# Side chains at the interface of a minibinder and a fowlpox lectin domain

A methionine on a surface strand marks the site considered here, with aromatic and acidic side chains around it. It belongs to the target, the C-type lectin domain of the putative C-type lectin protein FPV008/FPV253 from Fowlpox virus.

Target sequence: CPDEWIGYNSKCYYFTINETNWNDSKKLCDVMDSSLIRFDNIETLNFVSRYGKGSYWIDINQNRKIPGINFSLYYEQGVNDICLLFDTSNIIEMSCIFHERTIC

Starting minibinder, 92 residues: SRREARRAVEKFYGGYDPETVLKELLSYLLDLADKGRDEEITEAFEEIKDFEDFVRAFLQFMMAYAVKNEGDPKTVRLTRKLVKMFYRVLNQ

The two are predicted to dock like this:
């Protein structure tokens, strides 16, 4: 992996210290020729839970489900200004304007 | 505390104006968050966690409040803290 990136399961990840809103997090990853972390399976969630120390903006597929993992969503799909955050070991809903760390 | 949270729930289901009830509770919790009284916040959240309609309304209210007050960094930071604390109680 490039310097400052963490290798896991044949992928490279970049964990930021600085916090920003969701849109700027997405742009940051795009600038680095990467993408905002996407939680599609429990293995990625467990990796971030063990390695990461904080809360991180995430992306997710449109069905907003991860096989093998239960989490509660209180907003309807498509509600503007609500984004998903990985907080310690849970996925929660947060306003996209909040500042959180990024994983690319 | 628990008593203030219970009063908010009682008013909400008792036909009081929802915006007023939610704003009063949020103002109370923001004051506690500013003072670092996290145990009292957790106790309040424990009291309301089982009232699904109230929970959904309060989460939505806090998110809207953060957007409305985006120009006030302290309010945004404290509201962010409250949302995270509430989800931790809800996800127990």
């Amino acid at each position: 992996c490039p310097d400052e990136w963490i290798g896991y399961n044949s992928k490279c990840y970049y964990f930021t210290i600085n916090e920003t809103n969701w849109n700027d997090s997405k742009k940051l990853c795009d600038v680095m020729d990467s993408s905002l972390i996407r939680f599609d399976n429990i293995e990625t969630l467990n990796f971030v839970s063990r390695y990461g120390k904080g809360s991180y903006w995430i992306d997710i597929n449109q069905n907003r489900k991860i096989p093998g993992i239960n989490f509660s969503l209180y907003y309807e799909q498509g509600v503007n200004d609500i984004c998903l955050l990985f907080d310690t070991s849970n996925i929660i809903e947060m306003s996209c304007i909040f500042h959180e760390r990024t994983i690319c | 505390s628990r008593r203030e949270a219970r009063r908010a729930v009682e008013k909400f289901y008792g036909g009081y104006d929802p915006e007023t009830v939610l704003k009063e509770l949020l103002s109370y919790l923001l004051d506690l968050a500013d003072k670092g009284r996290d145990e009292e916040i957790t106790e309040a959240f424990e009291e309301i966690k089982d009232f699904e309609d109230f929970v959904r309304a309060f989460l939505q209210f806090m998110m809207a409040y953060a957007v409305k007050n985006e120009g006030d960094p302290k309010t945004v930071r404290l509201t962010r803290k409250l949302v995270k604390m509430f989800y931790r109680v809800l996800n127990q």

The binder's fourth and fifth helices meet over that methionine, target M94, and extend to target Y74, Y75 and F98. Each step makes one mutation in the template, the best design so far. Every structure, and every gain, loss or neutral effect, is a computational estimate rather than a measurement.

## Helix 4 and the adjoining loop

The first mutation, M63→Y, replaces a helix 4 methionine lying against target Y75, I82, M94 and S95. With it in place, the binder is predicted to bind worse. The tyrosine keeps these neighbours and adds a hydrogen bond to the target's E93 backbone, but binder E70 and N91 lose their packing. The rigid ring may disturb how the helices sit.

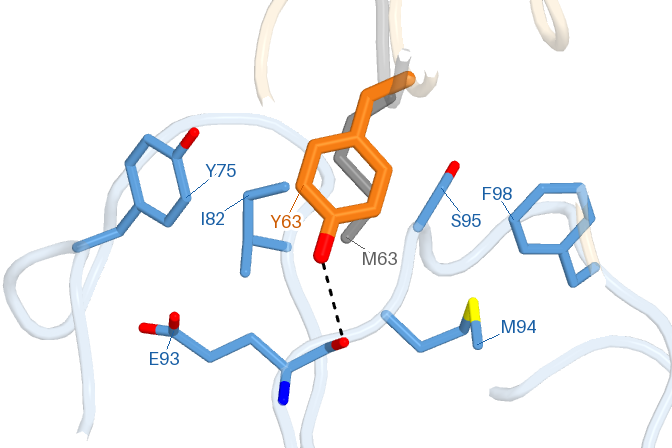
M63→Y, with the old side chain in gray, the new one in orange, and target Y75, I82, E93, M94, S95 and F98 in blue. Throughout, dashed lines are the polar contacts of just the one model drawn; the text goes by what most predictions agree on, which may be fewer bonds.

In the following loop, binder E70 rests on target I97. If E70→R is introduced, the computed verdict is essentially no change. Arginine only grazes I97, which suggests that this contact contributes little.

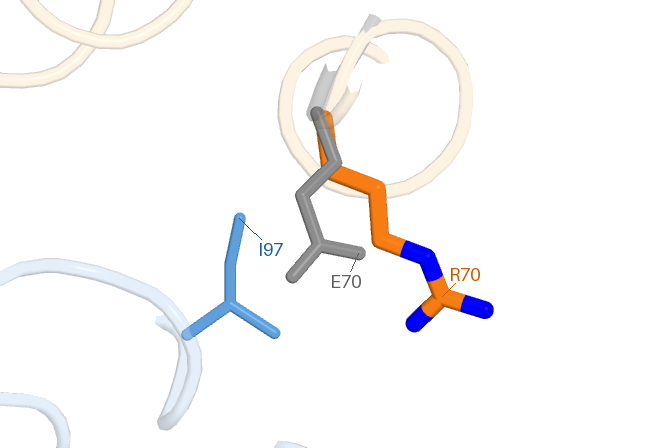
E70→R beside target I97.

## Helix 5 along the target strand

Y87→L removes a helix 5 ring that lies against target Y74, I92 and E93 and hydrogen-bonds to E93. If it is made, the binder is expected to bind worse. No reliable bound arrangement emerges, so the loss of polar bonding is only a possible explanation.

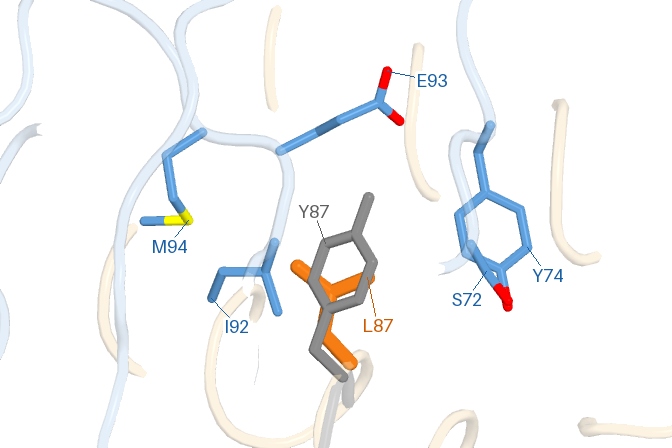
Y87→L with target S72, Y74, I92, E93 and M94.

Y87→Q exchanges the same ring for an amide. Checked in silico, it looks like an even trade. Glutamine gives up target Y74 but touches I92 and hydrogen-bonds to the E93 backbone, so a polar link to the strand may make up for lost aromatic surface. The starting design remains the template.

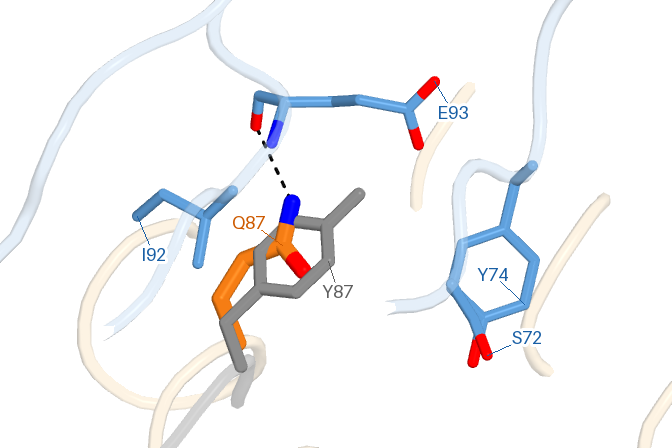
Y87→Q with target S72, Y74, I92 and E93.

## The end of helix 4 and the middle of helix 5

V67→K alters a helix 4 valine that only brushes target S95 and I97. Against the template, it is predicted to give a better binder. Lysine forms a salt bridge with target D81, and binder Y87 gains a hydrogen bond to the target's E93 backbone. A long, positive side chain probably helps by reaching an acid that valine leaves unused. The mutation is carried forward.

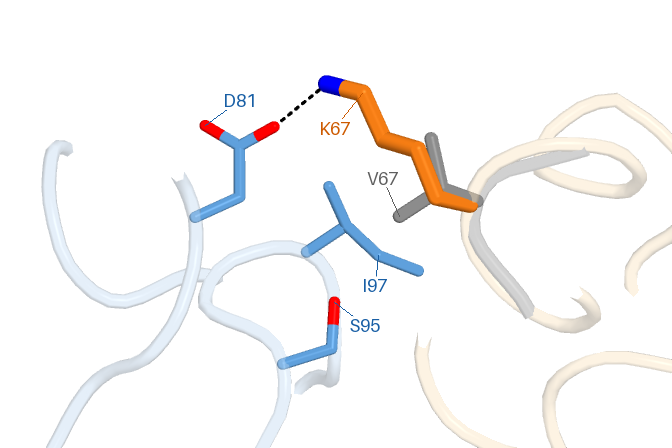
V67→K with target D81, S95 and I97.

F86→L changes a helix 5 residue with no persistent target contact. With leucine in place, modelled binding is weaker. Leucine makes no lasting contact either, yet binder V55 leaves target Y74 and binder Y87 loses a hydrogen bond to target E93. The effect seems indirect, perhaps arising from packing within the binder.

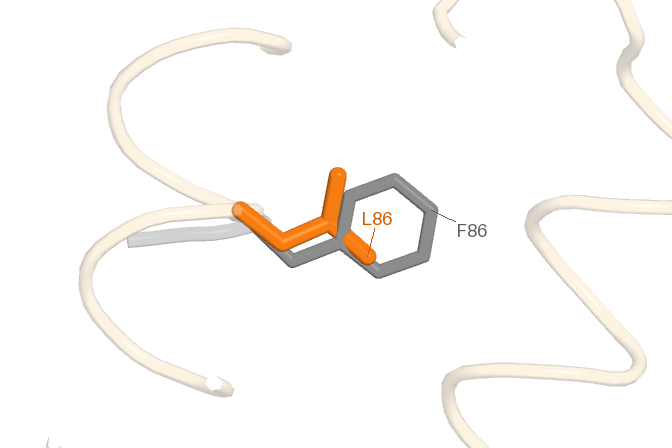
F86→L, with no target residue near enough to be drawn.

Binder V83, on helix 5, sits against target M94. If V83→S is introduced, the predicted verdict is improvement. Serine still touches M94, while binder M63 now reaches target F98 and binder Y87 reaches M94, although Y87 loses its bond to the target's E93 side chain. A smaller residue may let its neighbours settle closer. S83 joins K67 in the template.

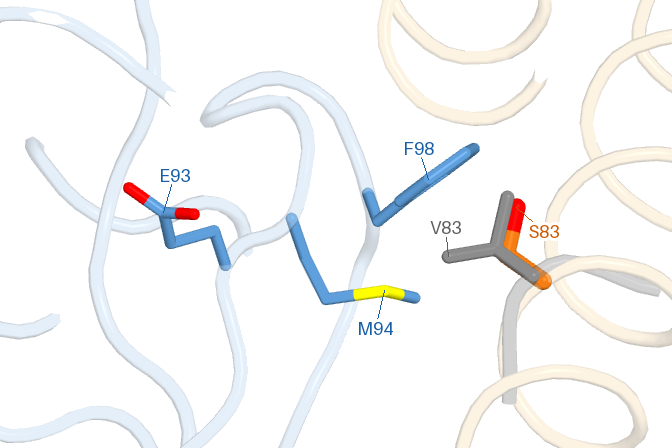
V83→S with target E93, M94 and F98.

## The target's tyrosine loop

Q60→N shortens a helix 4 glutamine that hydrogen-bonds to the backbone of target Y74, rests on Y75 and bonds to it through its own backbone. If this is done, the binder is expected to bind far worse. Asparagine retains only the packing on Y75, and binder Y87 loses target M94 and its bond to the E93 backbone. The amide probably needs glutamine's reach to hold the loop in position.

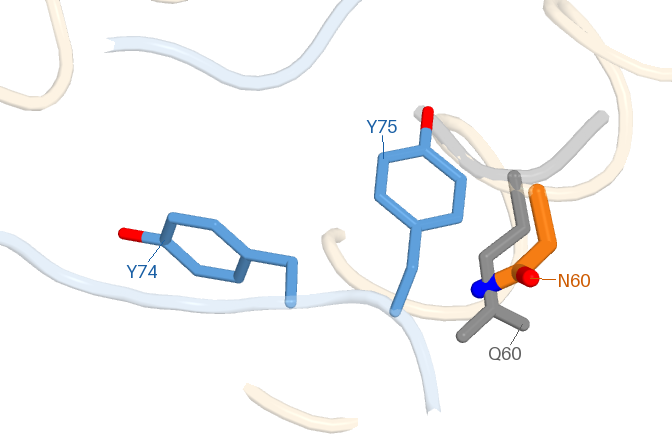
Q60→N with target Y74 and Y75.

L90→P replaces a leucine near the end of helix 5 that scarcely meets target Y74. In silico, it looks like a large downgrade. The variant cannot be placed on the target with confidence. Proline lacks the backbone hydrogen used in helical bonding and may distort the turn next to binder Y87.

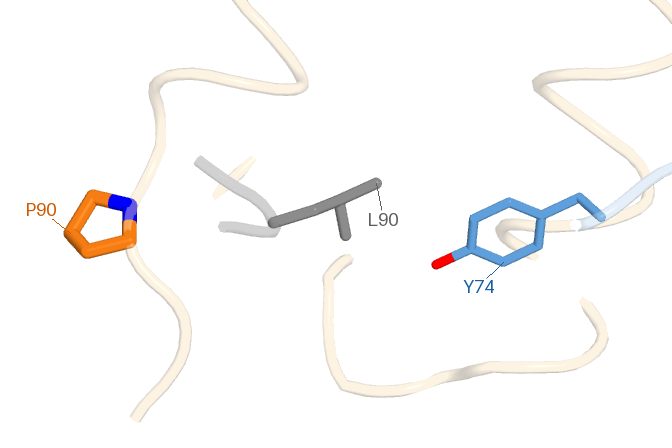
L90→P, laid onto the earlier design's pose, beside target Y74.

## The surface around target M94

S83→I puts a branched hydrocarbon where the binder's serine touches target M94. Against the template, it is predicted to leave a far poorer binder. Isoleucine contacts target M94 and F98, but binder M63 loses F98, and binder Q60 and Y87 lose their bonds to the target backbone. Since serine also outperforms valine, bulk here seems to prop the surfaces apart.

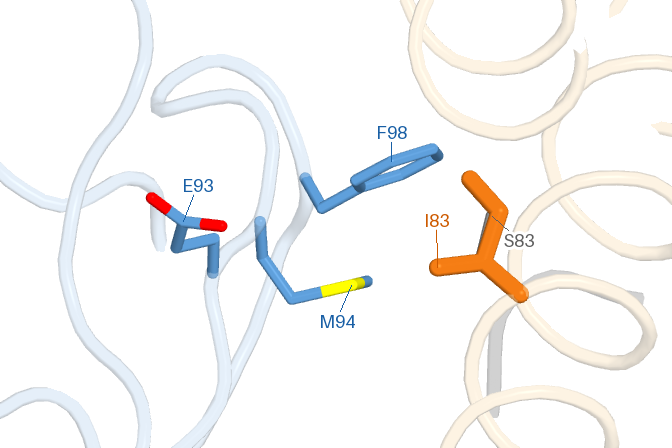
S83→I with target E93, M94 and F98.

Y87→M replaces a binder tyrosine that now spans target Y74, I92, E93 and M94 and bonds to the E93 backbone. With methionine in place, predicted binding is worse. Only the packing on I92 and E93 survives at this position. As with leucine, a nonpolar chain appears unable to stand in for one that hydrogen-bonds to the strand.

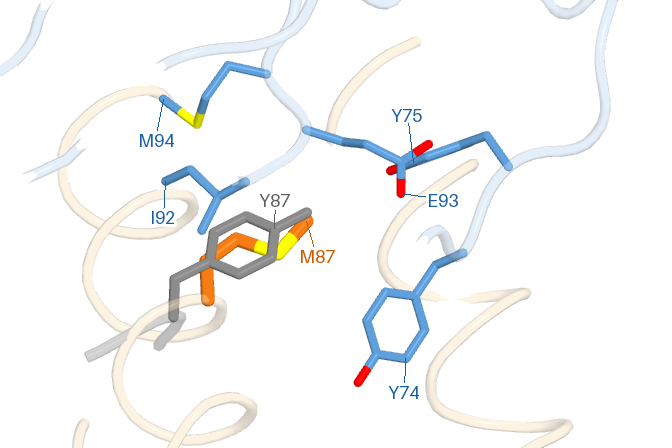
Y87→M with target Y74, Y75, I92, E93 and M94.

If Y87→D is introduced at that same tyrosine, the computed verdict is severe impairment. There is no dependable model of the complex. Aspartate is short, cannot donate a side-chain hydrogen bond when charged, and might be repelled by target E93.

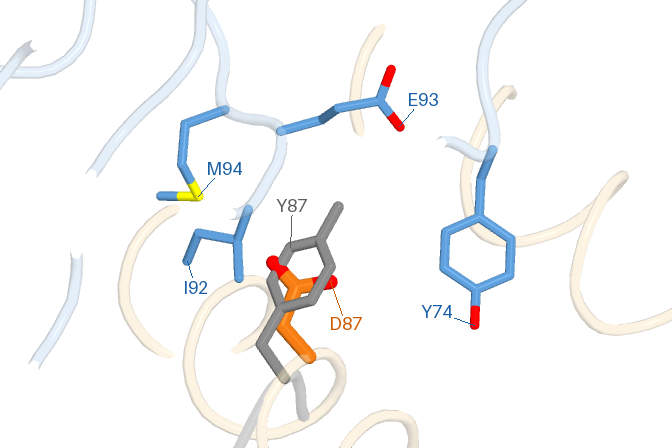
Y87→D with target Y74, I92, E93 and M94.

## The acidic rim and the patch around target F98

K67→H replaces the binder lysine paired with target D81. If it is made, the binder is expected to bind far worse. Histidine touches target D81, S95 and I97 and hydrogen-bonds to S95 and the D81 backbone, but the salt bridge is gone. These added contacts from a mostly neutral ring apparently cannot replace the charge pair.

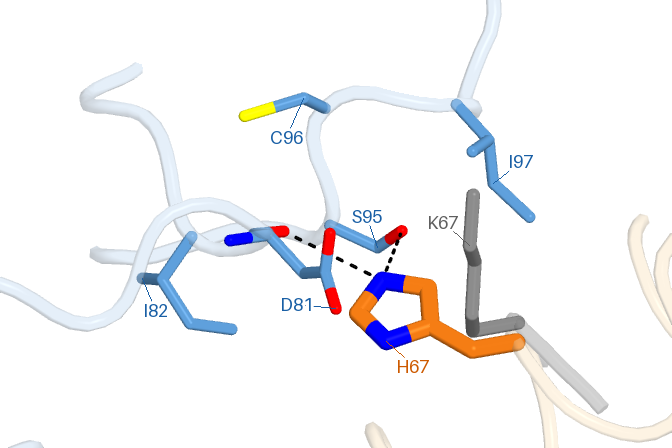
K67→H with target D81, I82, S95, C96 and I97.

M63→N places a small amide where the binder's methionine meets target Y75, I82, M94, S95 and F98. Checked computationally, it makes little difference, and M63 is retained. Asparagine loses F98 but keeps the other neighbours and hydrogen-bonds to Y75 and the S95 backbone. Those bonds plausibly offset the smaller nonpolar surface.

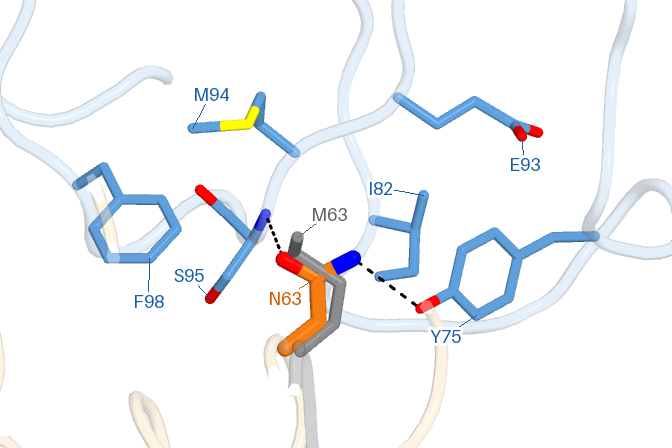
M63→N with target Y75, I82, E93, M94, S95 and F98.

R80→K changes a helix 5 arginine that forms salt bridges with target E19 and E100, leans on F98 and bonds to the H99 backbone. Against the template, predicted binding is about unchanged, so R80 stays. Lysine preserves all of these except the bridge to E19, which therefore seems dispensable.

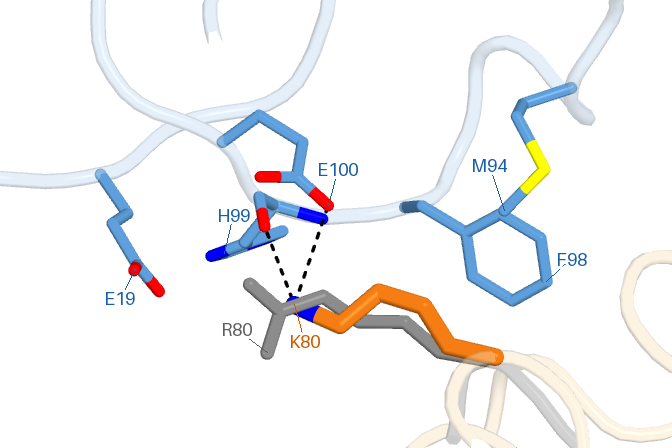
R80→K with target E19, M94, F98, H99 and E100.

M63→D puts an acid in the binder methionine's place among target Y75, I82, M94, S95 and F98. With it, the binder is predicted to bind far worse, and no trustworthy pose is found. Because the similarly sized asparagine is tolerated, the likely cost is burying a negative charge.

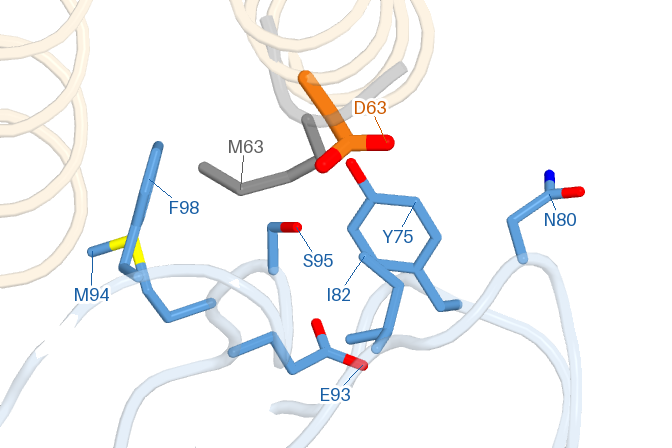
M63→D with target Y75, N80, I82, E93, M94, S95 and F98.

Binder A66, on helix 4, lies against target F98. If A66→W is introduced, the modelled verdict is a large loss of binding. The bound geometry is uncertain, but an indole ring probably cannot fit where a methyl group already meets the target.

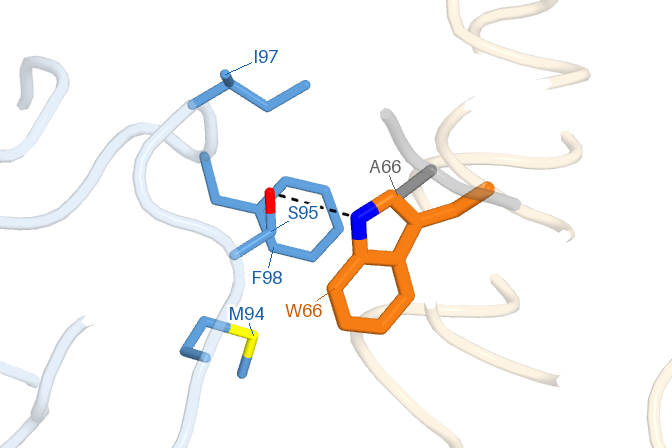
A66→W with target M94, S95, I97 and F98.

## The interface as a whole

The best design is V67→K/V83→S. It is predicted to bind far better than the starting design, and its interface is modelled with confidence.

Final sequence: SRREARRAVEKFYGGYDPETVLKELLSYLLDLADKGRDEEITEAFEEIKDFEDFVRAFLQFMMAYAKKNEGDPKTVRLTRKLSKMFYRVLNQ

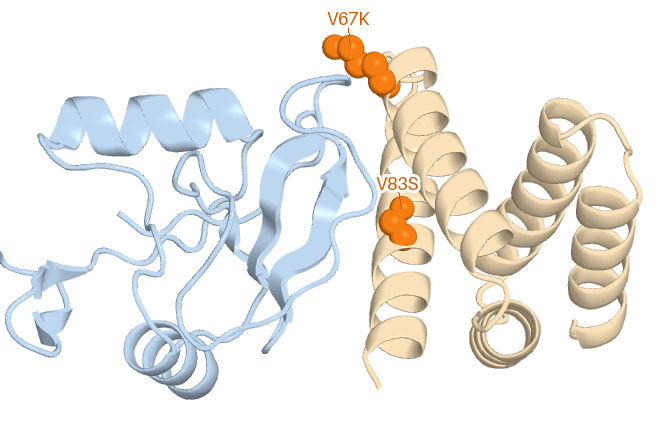
The final complex, with the target in pale blue, the binder in pale orange and the side chains of V67→K/V83→S as orange spheres.

The predictions favor a binder that fits closely around target M94 and F98. This calls for small residues at binder positions 66 and 83, here alanine and serine, and an uncharged residue of moderate size at 63, either methionine or asparagine. Hydrogen bonds appear to steady the fit, with glutamine at 60 reaching the target's tyrosine loop and tyrosine at 87 reaching target E93. Glutamine serves about as well at 87, though it is tested only in the starting design.

At the rim, the predictions favor positive charges facing the target's acids: lysine at 67 for D81, and arginine or lysine at 80 for E100. Binder K84 and R88 also form salt bridges, but their importance is untested. The predictions disfavor added bulk at 63, 66 or 83, aspartate at 63 or 87, leucine or methionine at 87, a shorter amide at 60 and histidine at 67. They also favor keeping binder F86 and avoiding proline at 90, even though these positions have little or no contact with the target.